User: The target is a thioredoxin-dependent peroxiredoxin from a Spirochaetota bacterium: MNENYVPAEGKKAPAFTLPDAEGNKISLSSMKGKWIILYFYPKDNTSGCTAEAVDFTASLPEINKMNGVVVGISPDSCKNHQRFIQKHDLQVTLLSDEEKTVLQKYGVWKPKKMYGNEYYGVIRTTFLIDDKGIIRFIWNNVKVNGHADDVKFKLAELQR
The starting design is a 64-residue minibinder: SLRALYESYRARMRFILRVFRRLLGGPYEGEEGRRRRRSNVEAMNRVIANQTASYLREVRLALQ
Where does it sit on the target?

Expert: Its two helices lie against the target's helical stretch from S47 to E62. Helix 1 also reaches target K87, H88 and D89, while helix 2 extends to target N145, G146, D149, K152 and F153. All structures and outcomes here are computed rather than measured, with each effect drawn from a comparison of predicted interfaces. Each variant is made from, and compared with, the best design so far, called the template.

User: If F15H+E29D goes into the binder, is the complex more or less stable?

Expert: Far less stable, by prediction. In helix 1, F15 rests against target V54, T57, A58 and D89, whereas the loop residue E29 has no lasting contact. The variant cannot be placed reliably on the target. A smaller, more polar histidine may suit that largely nonpolar patch poorly, but the two mutations are not separated here.

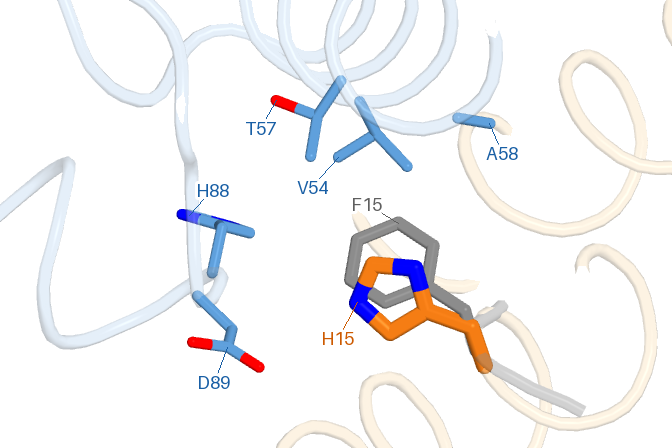
F15H laid onto the template's pose, with the old side chain gray, the new one orange, and target V54, T57, A58, H88 and D89 blue. Dashes in these pictures mark polar contacts in a single prediction; a bond that most other predictions lack is treated as absent in the text.

User: Does N50K weaken or strengthen binding?

Expert: It greatly weakens predicted binding. N50, in helix 2, hydrogen-bonds to target D55 and the backbone of G146, and lies against N145. With lysine, no dependable pose emerges. Its charge might seem to suit target D55, but its long side chain probably cannot reproduce the short amide's bonding geometry.

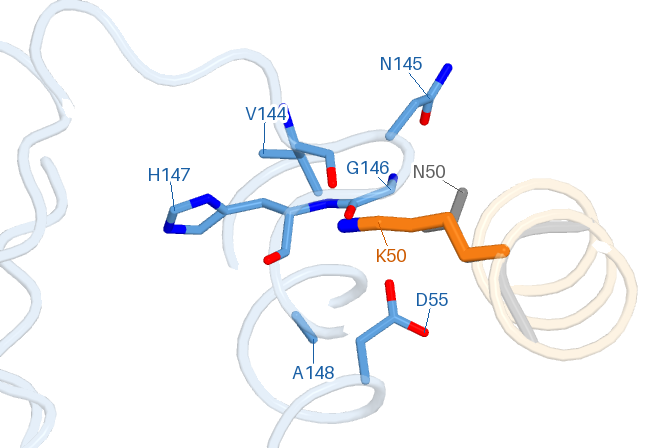
N50K laid onto the template's pose, near target D55, N145 and G146.

User: Identify the impact of V47F on binding strength.

Expert: Computed binding strength falls sharply. V47 in helix 2 nestles against target A51, V54 and D55, and the variant's placement is uncertain. A likely reading is that the helices approach too closely here to admit an aromatic ring.

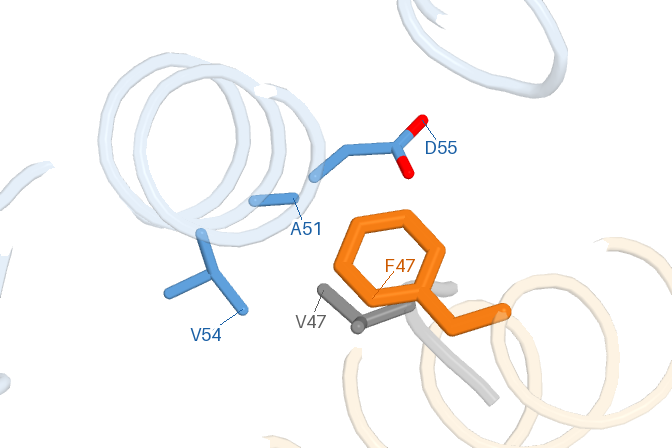
V47F beside target A51, V54 and D55.

User: What does F15R do to affinity for the target?

Expert: It reduces predicted affinity severely. The ring that covers target V54, T57 and A58 becomes a flexible, charged chain, and no convincing pose results. Target D89 offers a possible partner for arginine, but presumably not enough to replace the ring's fit.

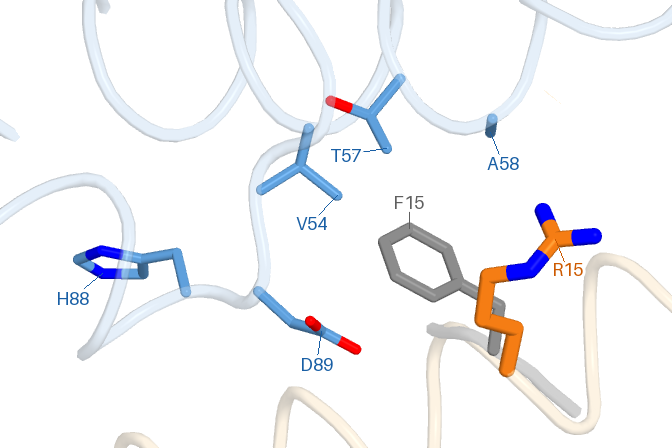
F15R laid onto the template's pose, among target V54, T57, A58 and D89.

User: Would N40Y be a step backward for this binder?

Expert: No, it is a predicted step forward, and it becomes the template. N40 in helix 2 only grazes target H88. Tyrosine hydrogen-bonds to the backbone of target N45 and packs against S47 and T50, so its longer reach seems to supply both a polar anchor and a packing surface. Elsewhere, binder Q51 gains a hydrogen bond to target S59, while binder E42 loses its bond to target S47.

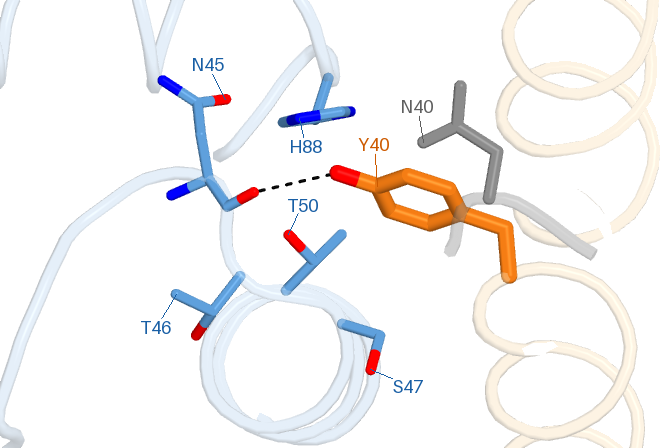
N40Y with target N45, T46, S47, T50 and H88.

User: With Y40 in place, would F15R make the complex more or less stable?

Expert: Again far less stable in the prediction. F15 still covers target V54, T57, A58 and D89 in this template, and arginine again leaves the binder without a reliable placement. The new tyrosine apparently cannot compensate for losing that ring.

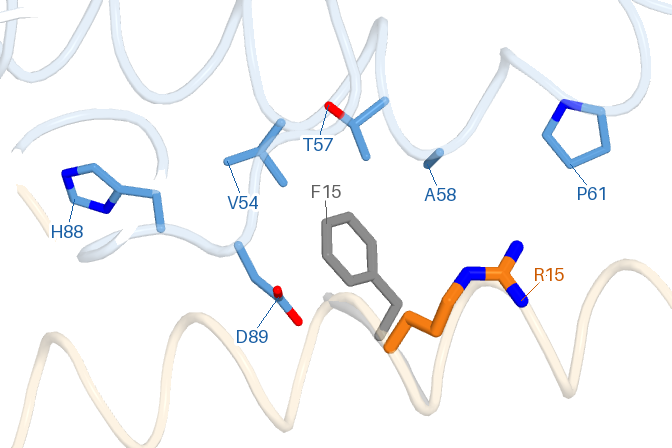
F15R near target V54, T57, A58, P61 and D89.

User: Does R57K strengthen binding or weaken it?

Expert: It weakens modelled binding by a wide margin. R57 in helix 2 forms a salt bridge with target D149 and leans on F153, and lysine does both as well. The contacts do not explain this loss.

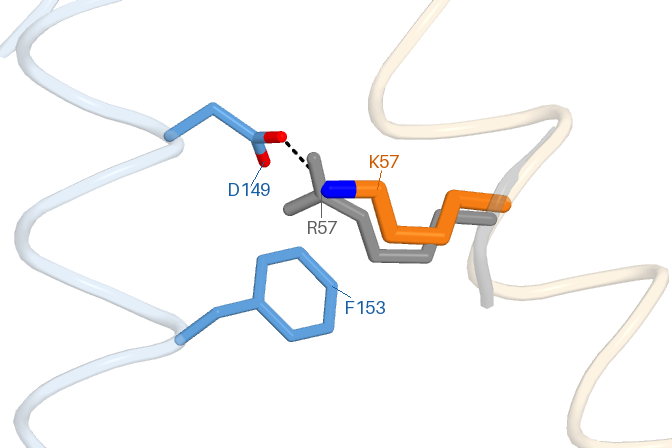
R57K beside target D149 and F153.

User: How does E58S affect binding strength?

Expert: Predicted binding strength decreases. E58 in helix 2 pairs with target K152 but also sits near the like-charged target E62. Serine merely brushes E62, and binder N50 loses its packing against target G146. The lost contacts may together outweigh any relief from repulsion.

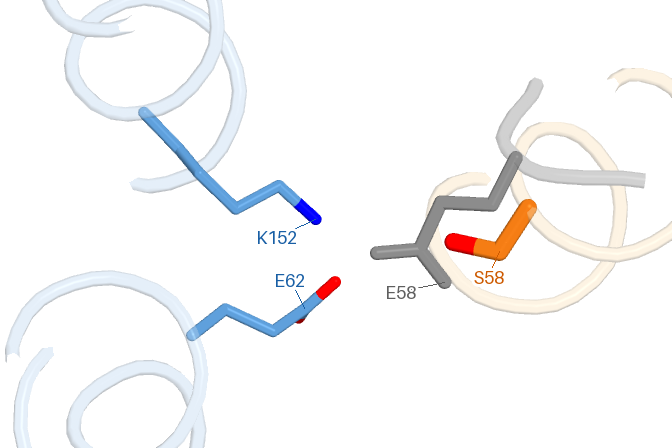
E58S with target E62 and K152.

User: What happens to affinity with L23V?

Expert: Expected affinity rises, and L23V joins N40Y in the template. L23 in helix 1 packs against target H88, while the shorter valine hardly reaches it. No new contact accounts for the gain, though less bulk may let the helix settle more comfortably.

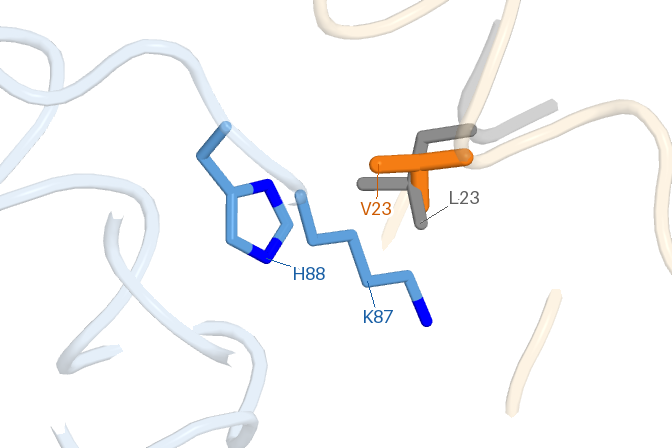
L23V near target K87 and H88.

User: Is R57W a step backward?

Expert: Yes, predicted binding worsens. Tryptophan gives up arginine's salt bridge with target D149 and its packing on F153, and finds no steady partner. The salt bridges from binder R22 to target D89 and from binder E58 to target K152 also disappear. Charge alone cannot explain the preference for arginine, since lysine keeps the charge and fares poorly too.

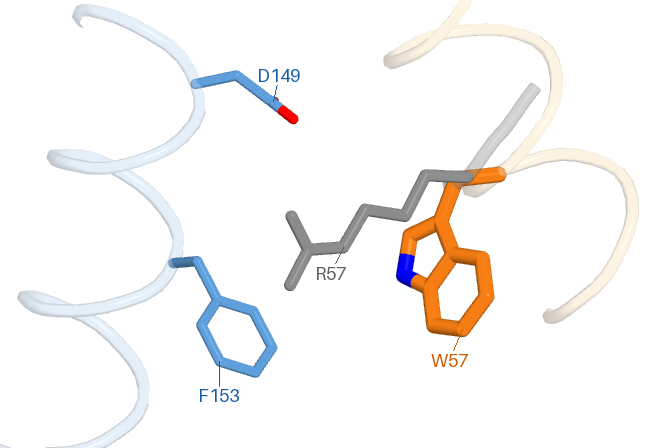
R57W beside target D149 and F153.

User: If F20Y+R36E goes in, is the complex more or less stable?

Expert: More stable, as modelled, and both mutations enter the template. F20 in helix 1 only skims target T50 and V54, and Y20 has no persistent contact. Position 36 in helix 2 has none before or after. Some contacts elsewhere are lost, including the bridge from binder E58 to target K152, so the contacts leave the gain unexplained, and neither mutation can be credited alone.

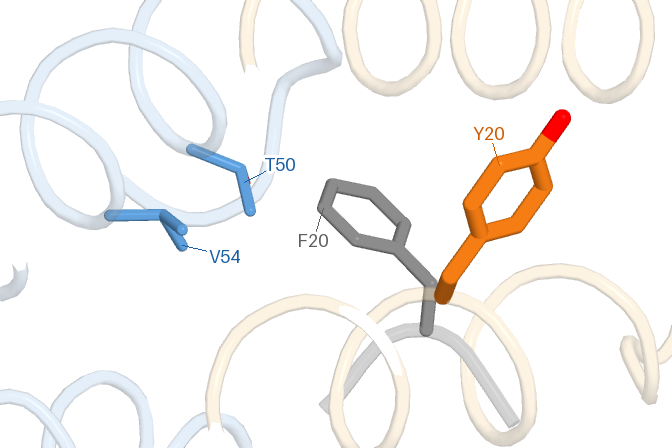
F20Y with target T50 and V54.

User: Does I16F+E58Q weaken or strengthen binding?

Expert: It strongly weakens predicted binding. I16 in helix 1 touches target A58, and phenylalanine adds target V54. Q58 replaces the repulsion from target E62 with a hydrogen bond. However, binder V19 loses its packing on target H88, and binder Q51 its bond to the backbone of target D55. The larger ring may disturb its neighbours, but this variant cannot assign the blame.

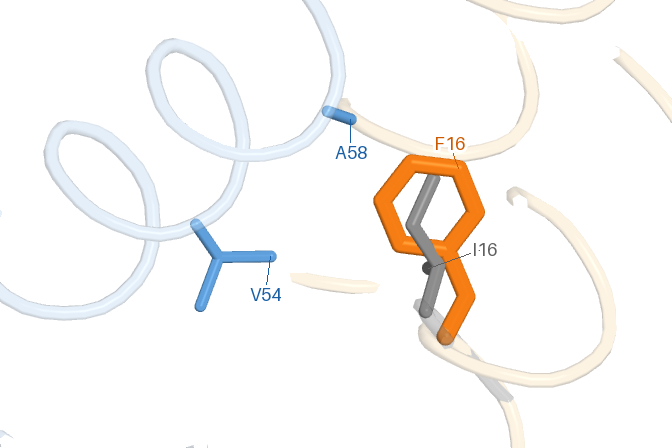
I16F against target V54 and A58.

User: Identify the effect of A43T on binding strength.

Expert: Computed binding strength drops steeply. A43 in helix 2 lightly touches target S47 and A51, whereas threonine hydrogen-bonds to S47 and packs against T50 and A51. New contacts appear elsewhere too, but binder Y40 loses its bond to target N45, and binder I16 and V19 come away from target A58 and V54. The branched side chain may wedge apart more valuable contacts.

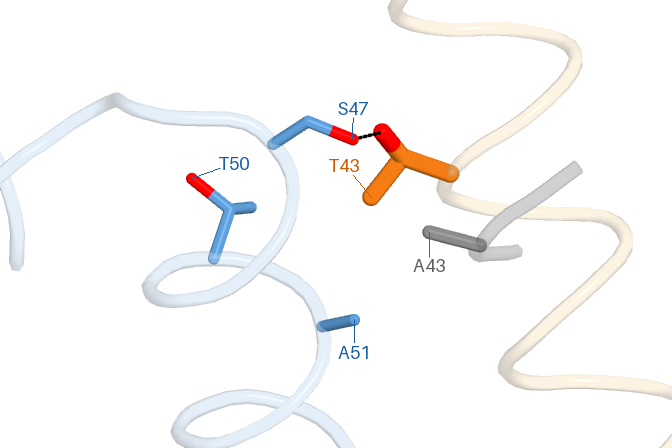
A43T beside target S47, T50 and A51.

User: What does F15W do to affinity?

Expert: It greatly reduces predicted affinity. Tryptophan keeps the packing on target V54, T57, A58 and D89 and adds a hydrogen bond to D89. Despite some gains elsewhere, binder R22 loses its salt bridge to target D89, and binder V19 its contact with target V54. Together with the histidine and arginine variants, this suggests that the patch favors both the size and the nonpolar character of phenylalanine.

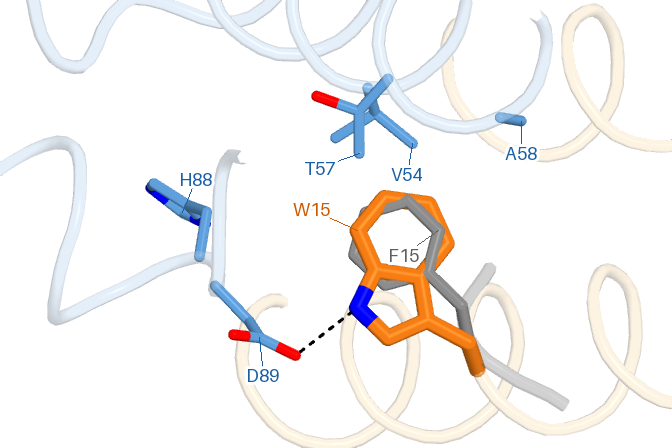
F15W among target V54, T57, A58, H88 and D89.

User: Would R22Y set the binder back?

Expert: Yes, modelled binding is much worse. R22 in helix 1 hydrogen-bonds to the backbone of target K87 and forms a salt bridge with D89. Tyrosine simply lies against target K87 and H88, and that packing is probably a poor substitute for arginine's charge and hydrogen bonding.

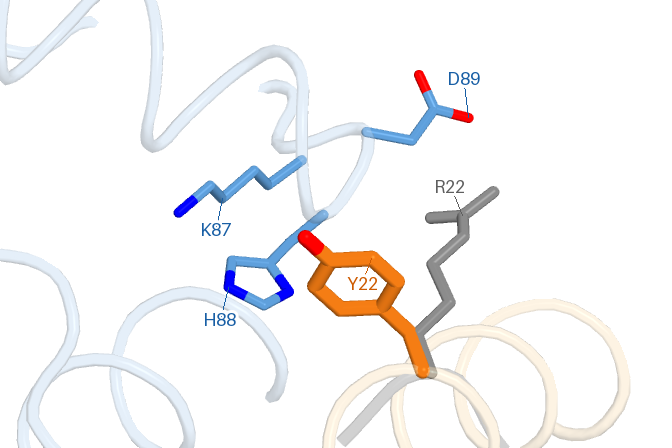
R22Y near target K87, H88 and D89.

User: With R46H, would the complex be more or less stable?

Expert: About equally stable, by prediction, so the template keeps R46. Both side chains rest against target N145 from helix 2, which suggests that this contact does not need arginine. Binder Q51 gains packing on target A58, while binder S54 loses a hydrogen bond to target D149.

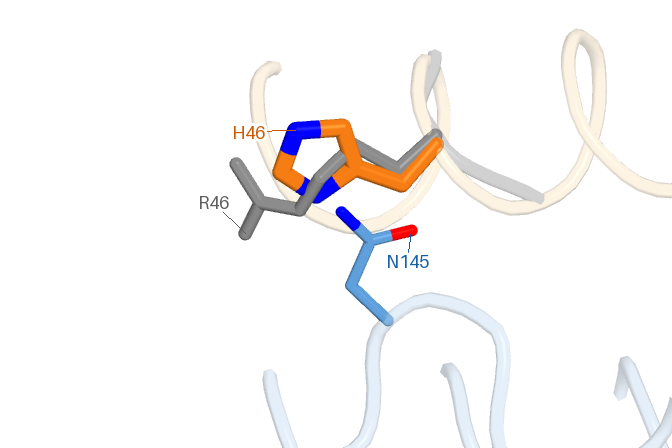
R46H beside target N145.

User: Is binding weaker or stronger with R22W?

Expert: Far weaker, in the prediction. Arginine's links to target K87 and D89 vanish and the binder shifts position, leaving tryptophan in glancing contact with target W109. Binder Q51 and S54 also lose hydrogen bonds, to the target's D55 backbone and D149 respectively. As with tyrosine, an aromatic ring seems unable to replace this polar anchor.

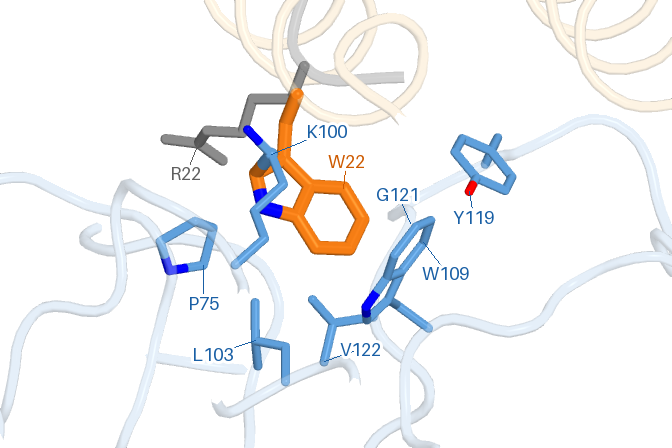
R22W with the old binder laid onto the new pose, near target residues including W109, Y119 and V122.

User: What is the impact of R46Q on binding strength?

Expert: Predicted binding strength is essentially unaffected, and the template stays. Glutamine packs against target N145 as arginine does, although binder Q51 loses its bond to the backbone of target D55. Like histidine, it suggests that a positive charge is dispensable here.

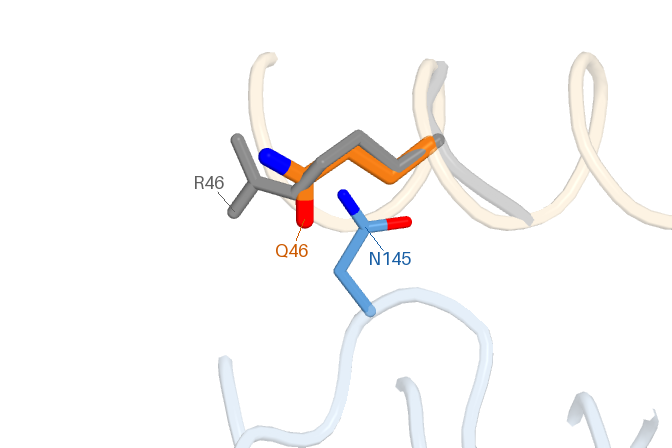
R46Q beside target N145.

User: Which design is best overall?

Expert: The one carrying F20Y+L23V+R36E+N40Y: SLRALYESYRARMRFILRVYRRVLGGPYEGEEGRRERRSYVEAMNRVIANQTASYLREVRLALQ
It is predicted to bind far better than the starting design, and its interface is modelled with confidence.

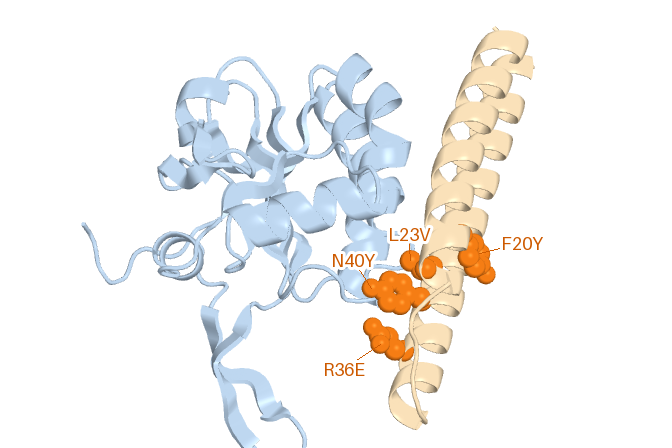
The whole final complex, with the target pale blue, the binder pale orange, and side chains that differ from the start as orange spheres.

User: What does this target want from a binder?

Expert: The predictions favor a closely fitted nonpolar centre. Binder F15 covers target V54, T57 and A58, supported by binder I16 and V19, and a compact V47 sits against target A51 and D55.

Around that centre they favor specific polar side chains. Binder R22 holds the target's K87 backbone and D89, Y40 reaches the target's N45 backbone, N50 bonds to target N145, and R57 pairs with target D149. Binder R18, Q51 and S54 also make polar contacts, though no variant tests them. At the edges, valine is preferred to leucine at binder position 23, Y20 and E36 help as a pair, and position 46 accepts histidine or glutamine.

The predictions argue against extra bulk at binder positions 15, 43 and 47, arginine at 15, aromatic rings at 22, lysine at 50, lysine or tryptophan at 57, and serine at 58. They also favor preserving the established fit over adding a local hydrogen bond at the expense of neighbouring contacts.